Fitting a minibinder to a CopG domain protein

An arginine stands out on one helix of this target, offering a positive charge at its tip and a long hydrocarbon stem beneath. The target is a ribbon-helix-helix CopG domain-containing protein from the TACK group of archaea, and the binder is a helical protein of 80 residues.

Target sequence: MSEEKRDVTIRGLESEVYRSFSSLAKEMGKTVGELMNEAMKIYMRILHLPGELSKRIPASIGGIEELAVEDKDVKELGRPIIFKNIKKLTLRISRESLSNIIAIDGCEELVIPKDLPKLEVLSKCSGVKRISFSEDTS

Starting binder: NEEEETDKEMKEFYERILKRINNSKNVKEAEEAIVDLIVEFLKLEHKASEKQFRELLVLAFELLMKIMKKLEELEEEERQ

Co-folded model of the target and the binder:
């Protein structure tokens, strides 16, 4: 099928992001314009996903100093969760809620209940400096 | 050794999603493949080295483009 194409000028691009994107296009054997066109189509499709599907895409939570999360918070959010760059993250959750946490990335201190499976929690962690166990989760 | 395990998981990721794409019979199933791809990508991202992450990006983009083409085919069939 034939596609109508246009030349455009785009301002305000971040240099590091653009350079990384251009490098990716080259590695894939595509022009920047070709990859950009595909990326825009993909992004627009994701925005129009049915609500039931779009809520399965993880929520990213972070960039804050301290956060405590309980089972009810995980349930009310109703989406998989990625925690990023939280100085102290305290999880007062059951094993069931843990299955909704995809990754814990870049936390200085992670506090978890003693009864959570330690290896399962560790499998989700990257860049976590310290893990502590809670005696009192209430 | 951990890097070798992640490379194996990346290969399995690609094959699994490709199979989901090829077996998609309608728009909903193809859209579900997009979601599965995103979730699996995010699971692998935090394990990947810098070199592996770049490879993972290539694989993910190739799969997404295949899903988009599959969606076009399925949507055309639905309109006939």

All structures and outcomes here come from computer predictions of the interface, and none has been confirmed by experiment.

That arginine is the target's Arg45, and it pairs with the binder's Glu31 and Glu75. The binder's second helix runs past target Ile46, Leu53 and Pro58, while its third covers target Met28 and Ile42. Each design is compared with the baseline, the best so far, and its replacements are kept only if it ranks higher. Replaced residues always belong to the binder, and the partners they touch belong to the target.

Ile34 touches Ile46, Leu42 meets Pro58 and Ile82, and Glu75 pairs with Arg45. Phe61 covers a nonpolar patch of Leu24, Met28, Leu35, Ala39 and Ile42. What does I34Y/L42I/F61L/E75M do?

Result: The design ranks far lower, and the prediction cannot place it reliably. Reshaping nonpolar contacts while removing a salt bridge may be too much, but no single replacement can be blamed.

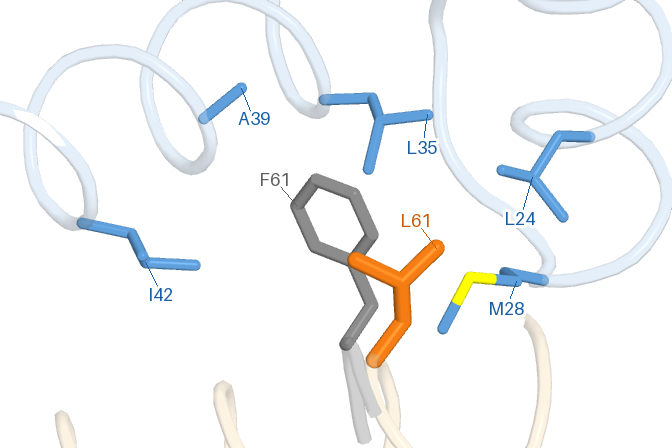
F61L beside target Leu24, Met28, Leu35, Ala39 and Ile42, with the old side chain gray, the new one orange and target residues blue. These views use one predicted model apiece and draw its polar contacts as dashes; a bond that most other predictions lack is treated as absent in the text.

Glu31 pairs with Arg45 and touches Leu49, Leu42 meets Pro58 and Ile82, and Leu71 leans on Arg45. How does E31V/L42M/L71Q fare?

Result: It is expected to be a much weaker binder. Its position is uncertain, though valine cannot keep the salt bridge and glutamine may suit the arginine's stem less well than leucine.

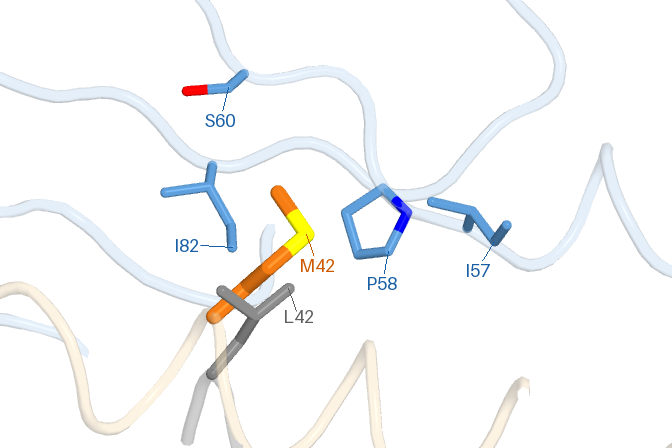
L42M with target Ile57, Pro58, Ser60 and Ile82.

Ile38 rests against Ile57, Leu64 against Ile42 and Leu71 against Arg45, while Glu76 has no regular partner. What follows from I38R/L64E/L71I/E76F?

Result: The modelled interaction gets much weaker. Arg38 now lies against Ile46, Glu64 and Ile71 keep the old partners, and Phe76 finds none. Setting charges against the target's isoleucines probably costs hydration with little in return.

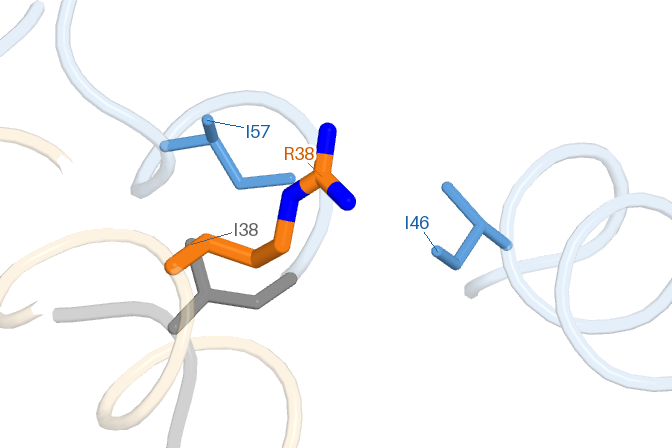
I38R with target Ile46 and Ile57.

Glu31 pairs with Arg45, Val35 touches Leu53 and Arg56, and Arg54 bonds to Ser23 and Glu27. How does the chemically conservative E31D/V35L/R54K compare?

Result: It ranks lower. Asp31 keeps the salt bridge, but Lys54 loses its partners and Leu35 shifts from Leu53 toward Ile57. Binder Asp36 also lets go of target Arg56, suggesting that similar side chains can still disturb their neighbours.

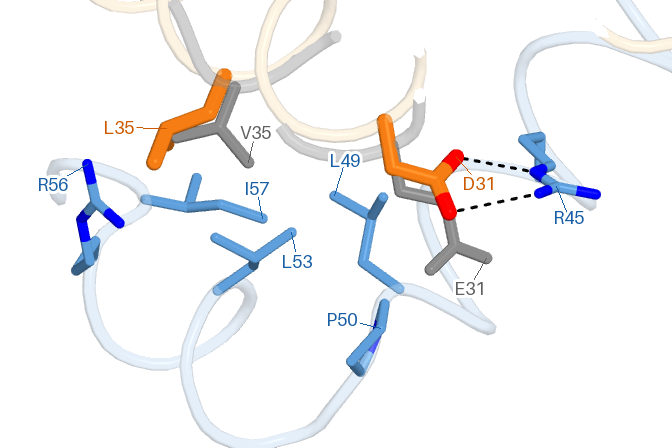
E31D/V35L with target Arg45, Leu49, Leu53, Arg56 and Ile57.

Glu32 and Val35 both touch Leu53, Ile34 meets Ile46, and Phe61 covers the nonpolar patch. What happens with E32R/I34V/V35T/F61Y?

Result: This is expected to be a far weaker binder, with no dependable placement. Threonine and tyrosine both bring hydroxyl groups to largely nonpolar surfaces, which may contribute.

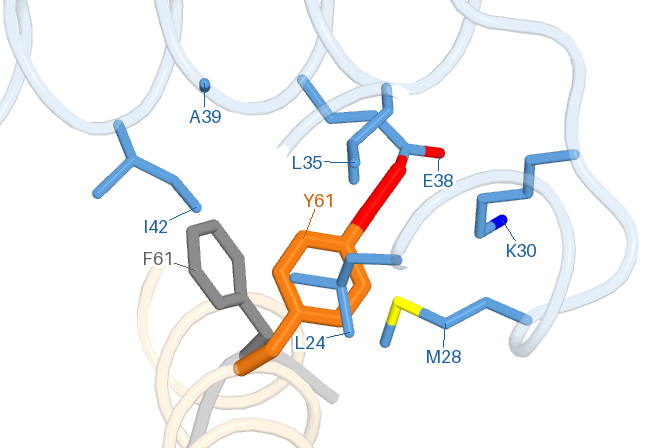
F61Y with target Leu24, Met28, Leu35, Ala39 and Ile42.

Val27 only grazes Arg45, Glu31 pairs with it, Arg54 reaches Ser23 and Glu27, and Leu64 meets Ile42. Where does V27F/E31Y/R54K/L64V rank?

Result: Far lower, and the complex is too uncertain to read. Tyrosine cannot supply the glutamate's charge, and the added rings might crowd the area around Arg45.

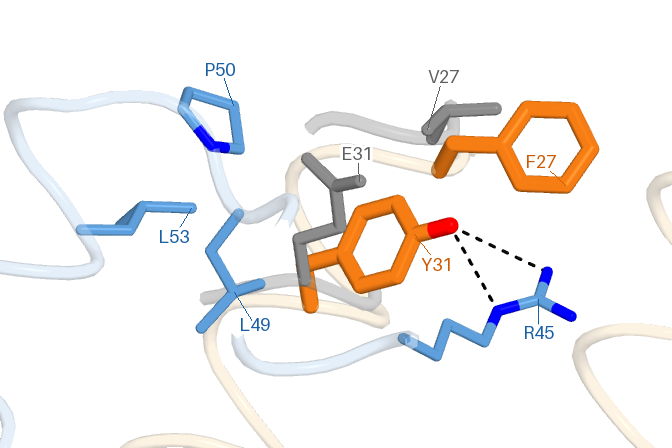
E31Y/V27F with target Arg45, Leu49, Pro50 and Leu53.

Glu32 touches Leu53, Val35 touches Leu53 and Arg56, and Val39 sits on Pro58. What is the effect of E32R/V35G/V39T?

Result: The modelled interaction gets much weaker, and no convincing arrangement emerges. Glycine removes a nonpolar side chain and tends to loosen helices, while Arg32 may be repelled by target Arg56.

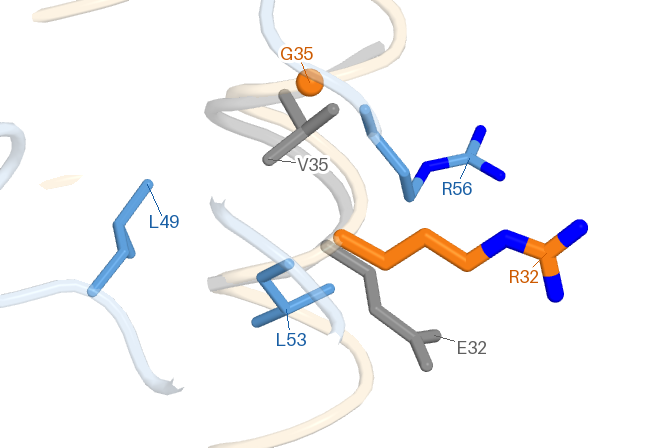
E32R/V35G with target Leu49, Leu53 and Arg56.

Val35 lies against Leu53 and Arg56, Val58 against Glu27 and Met28, and Leu64 against Ile42. How does the site respond to V35W/V58D/L64F?

Result: The design ranks far lower and cannot be positioned with confidence. The rings may be too bulky, and Asp58 would bring a negative charge near target Glu27.

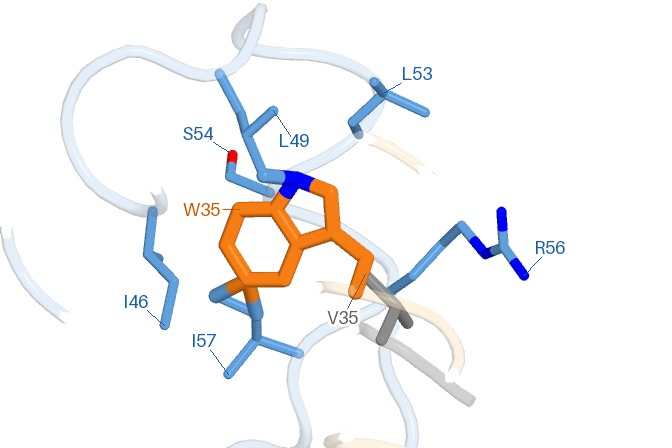
V35W with target Ile46, Leu49, Leu53, Arg56 and Ile57.

Lys28 brushes Leu53, Val39 sits on Pro58, and Leu42 meets Pro58 and Ile82. What does K28R/V39Y/L42M bring?

Result: It is expected to be a stronger binder and becomes the baseline. Arg28 lies along Leu53 and forms a salt bridge with Glu52. Tyr39 spreads across Pro58, Pro80 and Ile102, plausibly because aromatic faces sit well against proline rings. Met42 keeps the leucine's partners, and binder Glu45 gains a salt bridge with target Lys84. The credit belongs to the set, and L42M's earlier appearance in a much lower ranking design shows how much context matters.

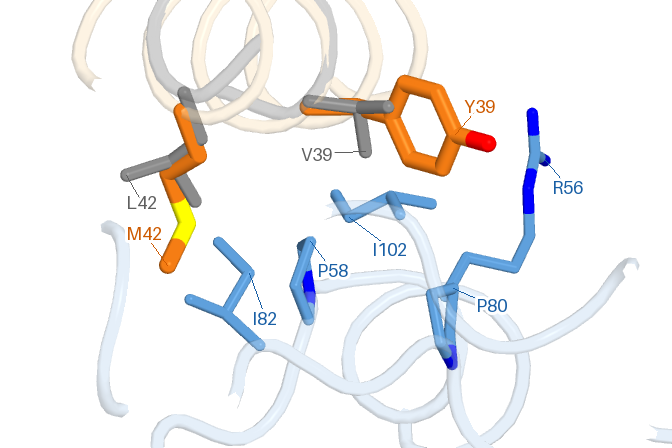
V39Y/L42M with target Pro58, Pro80, Ile82 and Ile102.

Tyr39 now spans Pro58, Pro80 and Ile102, Phe61 covers its patch, and Glu62 skims Met28. How does Y39S/F61W/E62F compare?

Result: The modelled interaction gets weaker. Ser39 retains only Pro58, and Phe62 has no lasting partner. Trp61 gains a hydrogen bond to Glu38 but leaves Leu24. The shrunken footprint at position 39 is a plausible cost.

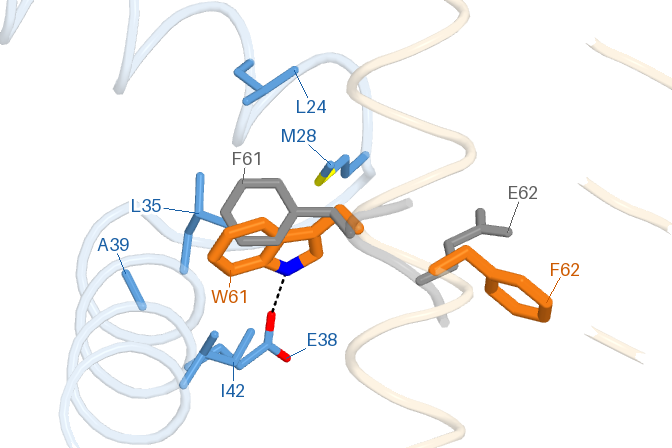
F61W/E62F with target Leu24, Met28, Leu35, Glu38 and Ile42.

Asp36 pairs with Arg56, Tyr39 covers the prolines, Glu62 skims Met28, and Leu71 leans on Arg45. What comes of D36F/Y39M/E62D/L71E?

Result: It ranks far lower. Phe36 and Asp62 make no consistent contact, and Met39 reaches only Pro58. Glu71 forms a salt bridge with Arg45, but binder Glu75 loses its own, so the new pairing seems merely to displace an old one.

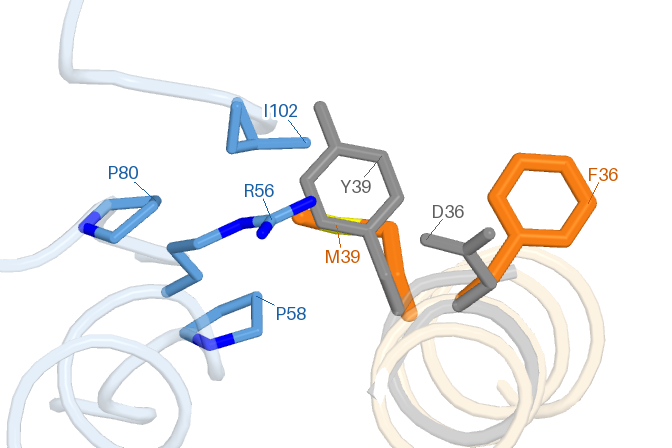
Y39M/D36F with target Arg56, Pro58, Pro80 and Ile102.

Tyr39 covers the prolines, Ser49 sits in a loop without a partner, Val58 touches Glu27 and Met28, and Met65 touches Lys30 and Glu38. What about Y39F/S49N/V58K/M65I?

Result: It ranks about level, so the baseline stays. Phe39 keeps all the tyrosine's partners, suggesting that the ring matters more than the hydroxyl. Lys58 moves to Leu24, Ile65 keeps only Glu38, and Asn49 remains unengaged.

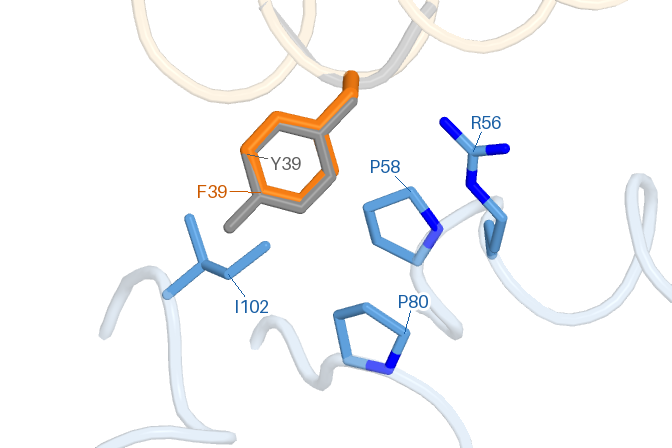
Y39F with target Arg56, Pro58, Pro80 and Ile102.

Glu31 pairs with Arg45, Ile34 touches Ile46 and Leu49, Lys43 meets Ile102, and Glu62 skims Met28. How does E31R/I34F/K43M/E62D do?

Result: It is expected to be a much weaker binder. Arg31 gives up the salt bridge and lies against Pro50 and Leu53, while Met43 keeps Ile102. Phe34 touches more of the target, yet binder Arg28 and Glu32 lose Leu53. The charge reversal and extra bulk may unsettle this stretch of helix.

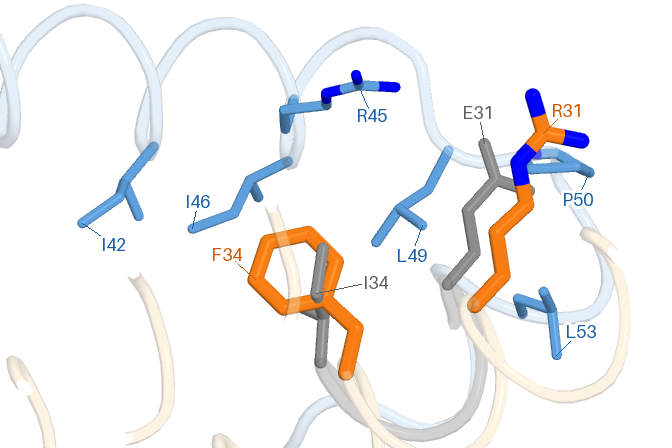
I34F/E31R with target Ile42, Arg45, Ile46, Leu49, Pro50 and Leu53.

Arg28, Glu32 and Val35 all touch Leu53. Arg28 also pairs with Glu52, and Val35 reaches Arg56 and Ile57. What does R28N/E32F/V35R change?

Result: The modelled interaction gets far weaker, leaving the binder's position unresolved. An arginine at position 35 probably fits poorly among nonpolar partners and beside another positive charge.

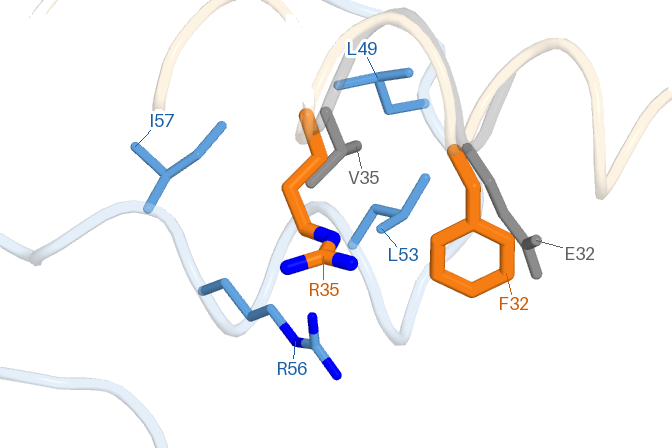
V35R/E32F with target Leu49, Leu53, Arg56 and Ile57.

Ile34 touches Ile46 and Leu49, Lys43 meets Ile102, Glu62 skims Met28, and Leu64 rests on Ile42. Where does I34E/K43R/E62Q/L64I land?

Result: It ranks far lower. Glu34 and Arg43 make only glancing contact, Gln62 has no partner, and Ile64 stays on Ile42. Target Arg56 loses its salt bridge to binder Asp36 and now has binder Arg20 nearby. Lost nonpolar contact and charge repulsion could both contribute.

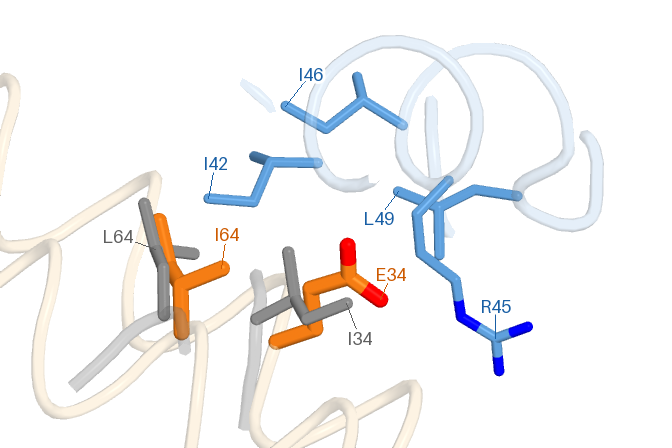
I34E/L64I with target Ile42, Arg45, Ile46 and Leu49.

His46 touches Ala103 and Asp105, Val58 meets Glu27 and Met28, Phe61 covers its patch, and Met65 touches Lys30 and Glu38. What is the outcome of H46T/V58K/F61M/M65I?

Result: The modelled interaction gets stronger, making this the new baseline. Thr46 keeps the histidine's partners and adds a backbone hydrogen bond with Ser126. Flexible Met61 holds most of the patch and reaches Glu38, which Ile65 also touches, while Lys58 lies along Leu24 and Glu27. V58K/M65I appeared earlier in a design that ranked level, hinting that H46T or F61M matters, though neither is tested alone.

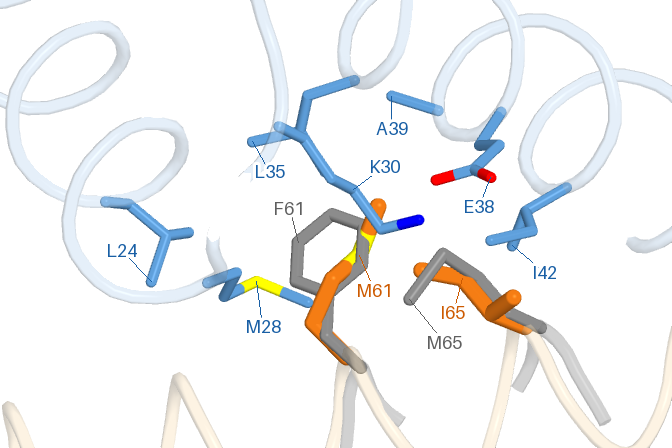
F61M/M65I with target Met28, Lys30, Leu35, Glu38, Ala39 and Ile42.

Arg28 pairs with Glu52, Asp36 with Arg56 and Glu45 with Lys84, while Tyr39 covers the prolines. How does R28Y/D36N/Y39F/E45D compare?

Result: The modelled interaction is about unchanged, and the baseline holds. Tyr28 keeps Leu53 but loses Glu52, Phe39 preserves the ring contacts, and Asp45 still pairs with Lys84. Asn36 hardly reaches Arg56, but binder Glu32 takes over that salt bridge, which may compensate.

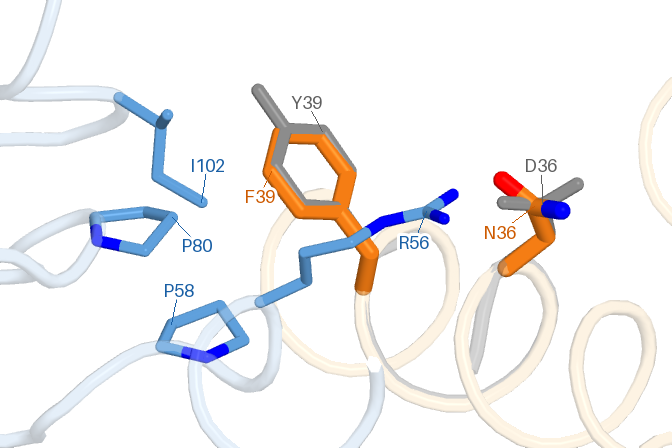
Y39F/D36N with target Arg56, Pro58, Pro80 and Ile102.

Glu31 and Glu75 pair with Arg45, Glu32 touches Leu53, and Tyr39 covers the prolines and Ile102. What follows from E31D/E32Y/Y39K/E75K?

Result: It is expected to be a weaker binder. Asp31 keeps its salt bridge and Tyr32 extends to Arg56, but that arginine's pairing with binder Asp36 disappears. Lys39 misses Pro80 and Lys75 puts a like charge beside Arg45, both likely costs.

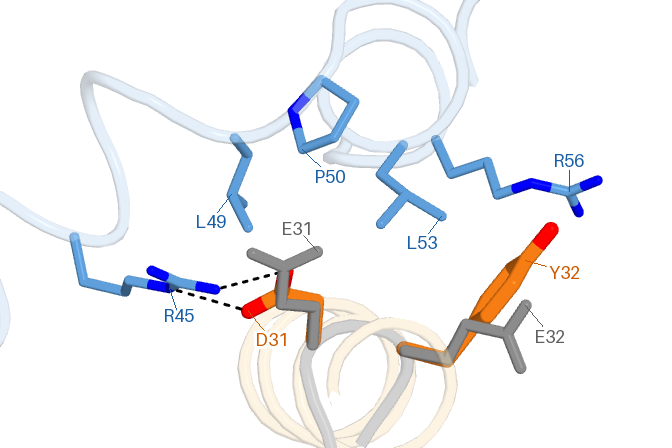
E31D/E32Y with target Arg45, Leu49, Leu53 and Arg56.

Glu4 and Lys8, on the first helix, have no regular partners, while Ile34 touches Ile46. What does E4A/K8Q/I34M do?

Result: It ranks about the same and is not kept. Ala4 and Gln8 stay out of the interface, and Met34 trades Ile46 for Arg45 and Leu49. This position appears to tolerate a flexible nonpolar chain.

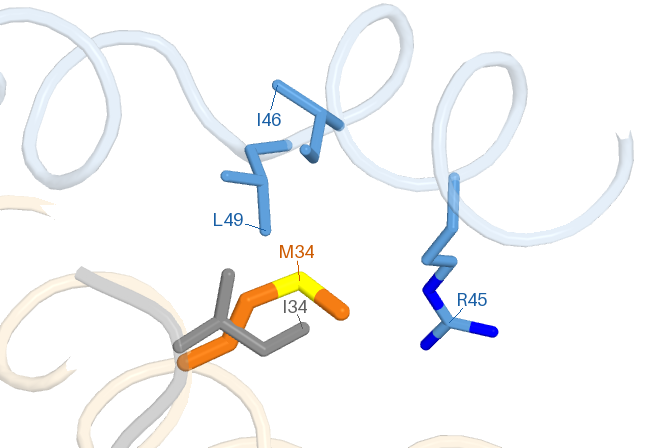
I34M with target Arg45, Ile46 and Leu49.

The best design overall carries K28R/V39Y/L42M together with H46T/V58K/F61M/M65I. It ranks far higher than the start, and its predicted interface is confident.

Final binder: NEEEETDKEMKEFYERILKRINNSKNVREAEEAIVDLIYEFMKLETKASEKQFRELLKLAMELLIKIMKKLEELEEEERQ

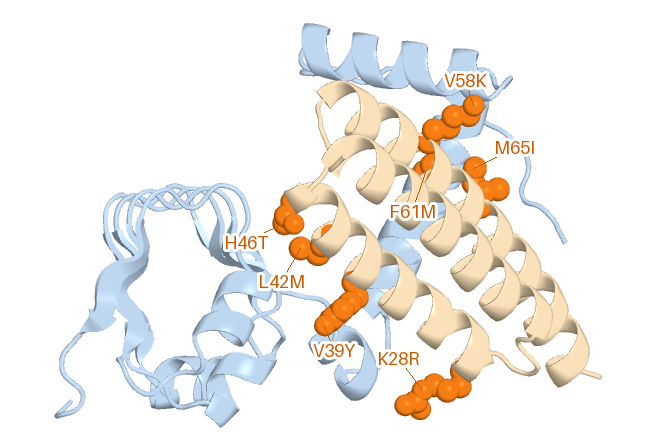
The whole final complex, with the target pale blue, the binder pale orange and side chains that differ from the start as orange spheres.

Although every replacement was judged in combination, the predictions favor a consistent pattern. On the binder's second helix, they favor nonaromatic, nonpolar side chains at 34 and 38 against target Ile46 and Ile57, and a compact valine at 35 beside target Leu53. Position 39 suits tyrosine or phenylalanine over target Pro58, Pro80 and Ile102, followed by methionine at 42 and threonine at 46. On the third helix, they favor methionine at 61 and leucine at 64 around target Ile42, with lysine at 58 and isoleucine at 65 alongside.

Around that core, the predictions favor binder glutamates at 31 and 75 for target Arg45, with binder Met68 and Leu71 against the same arginine. They also favor an acid at 36 or 32 for target Arg56 and one at 45 for target Lys84. Binder Arg28 pairs with target Glu52, though that bridge appears dispensable. The changes to avoid are charges at binder positions 34, 35, 38 or 64, large rings at 34, 35 or 64, positive residues facing the target's arginines, and loss of the aromatic ring at 39.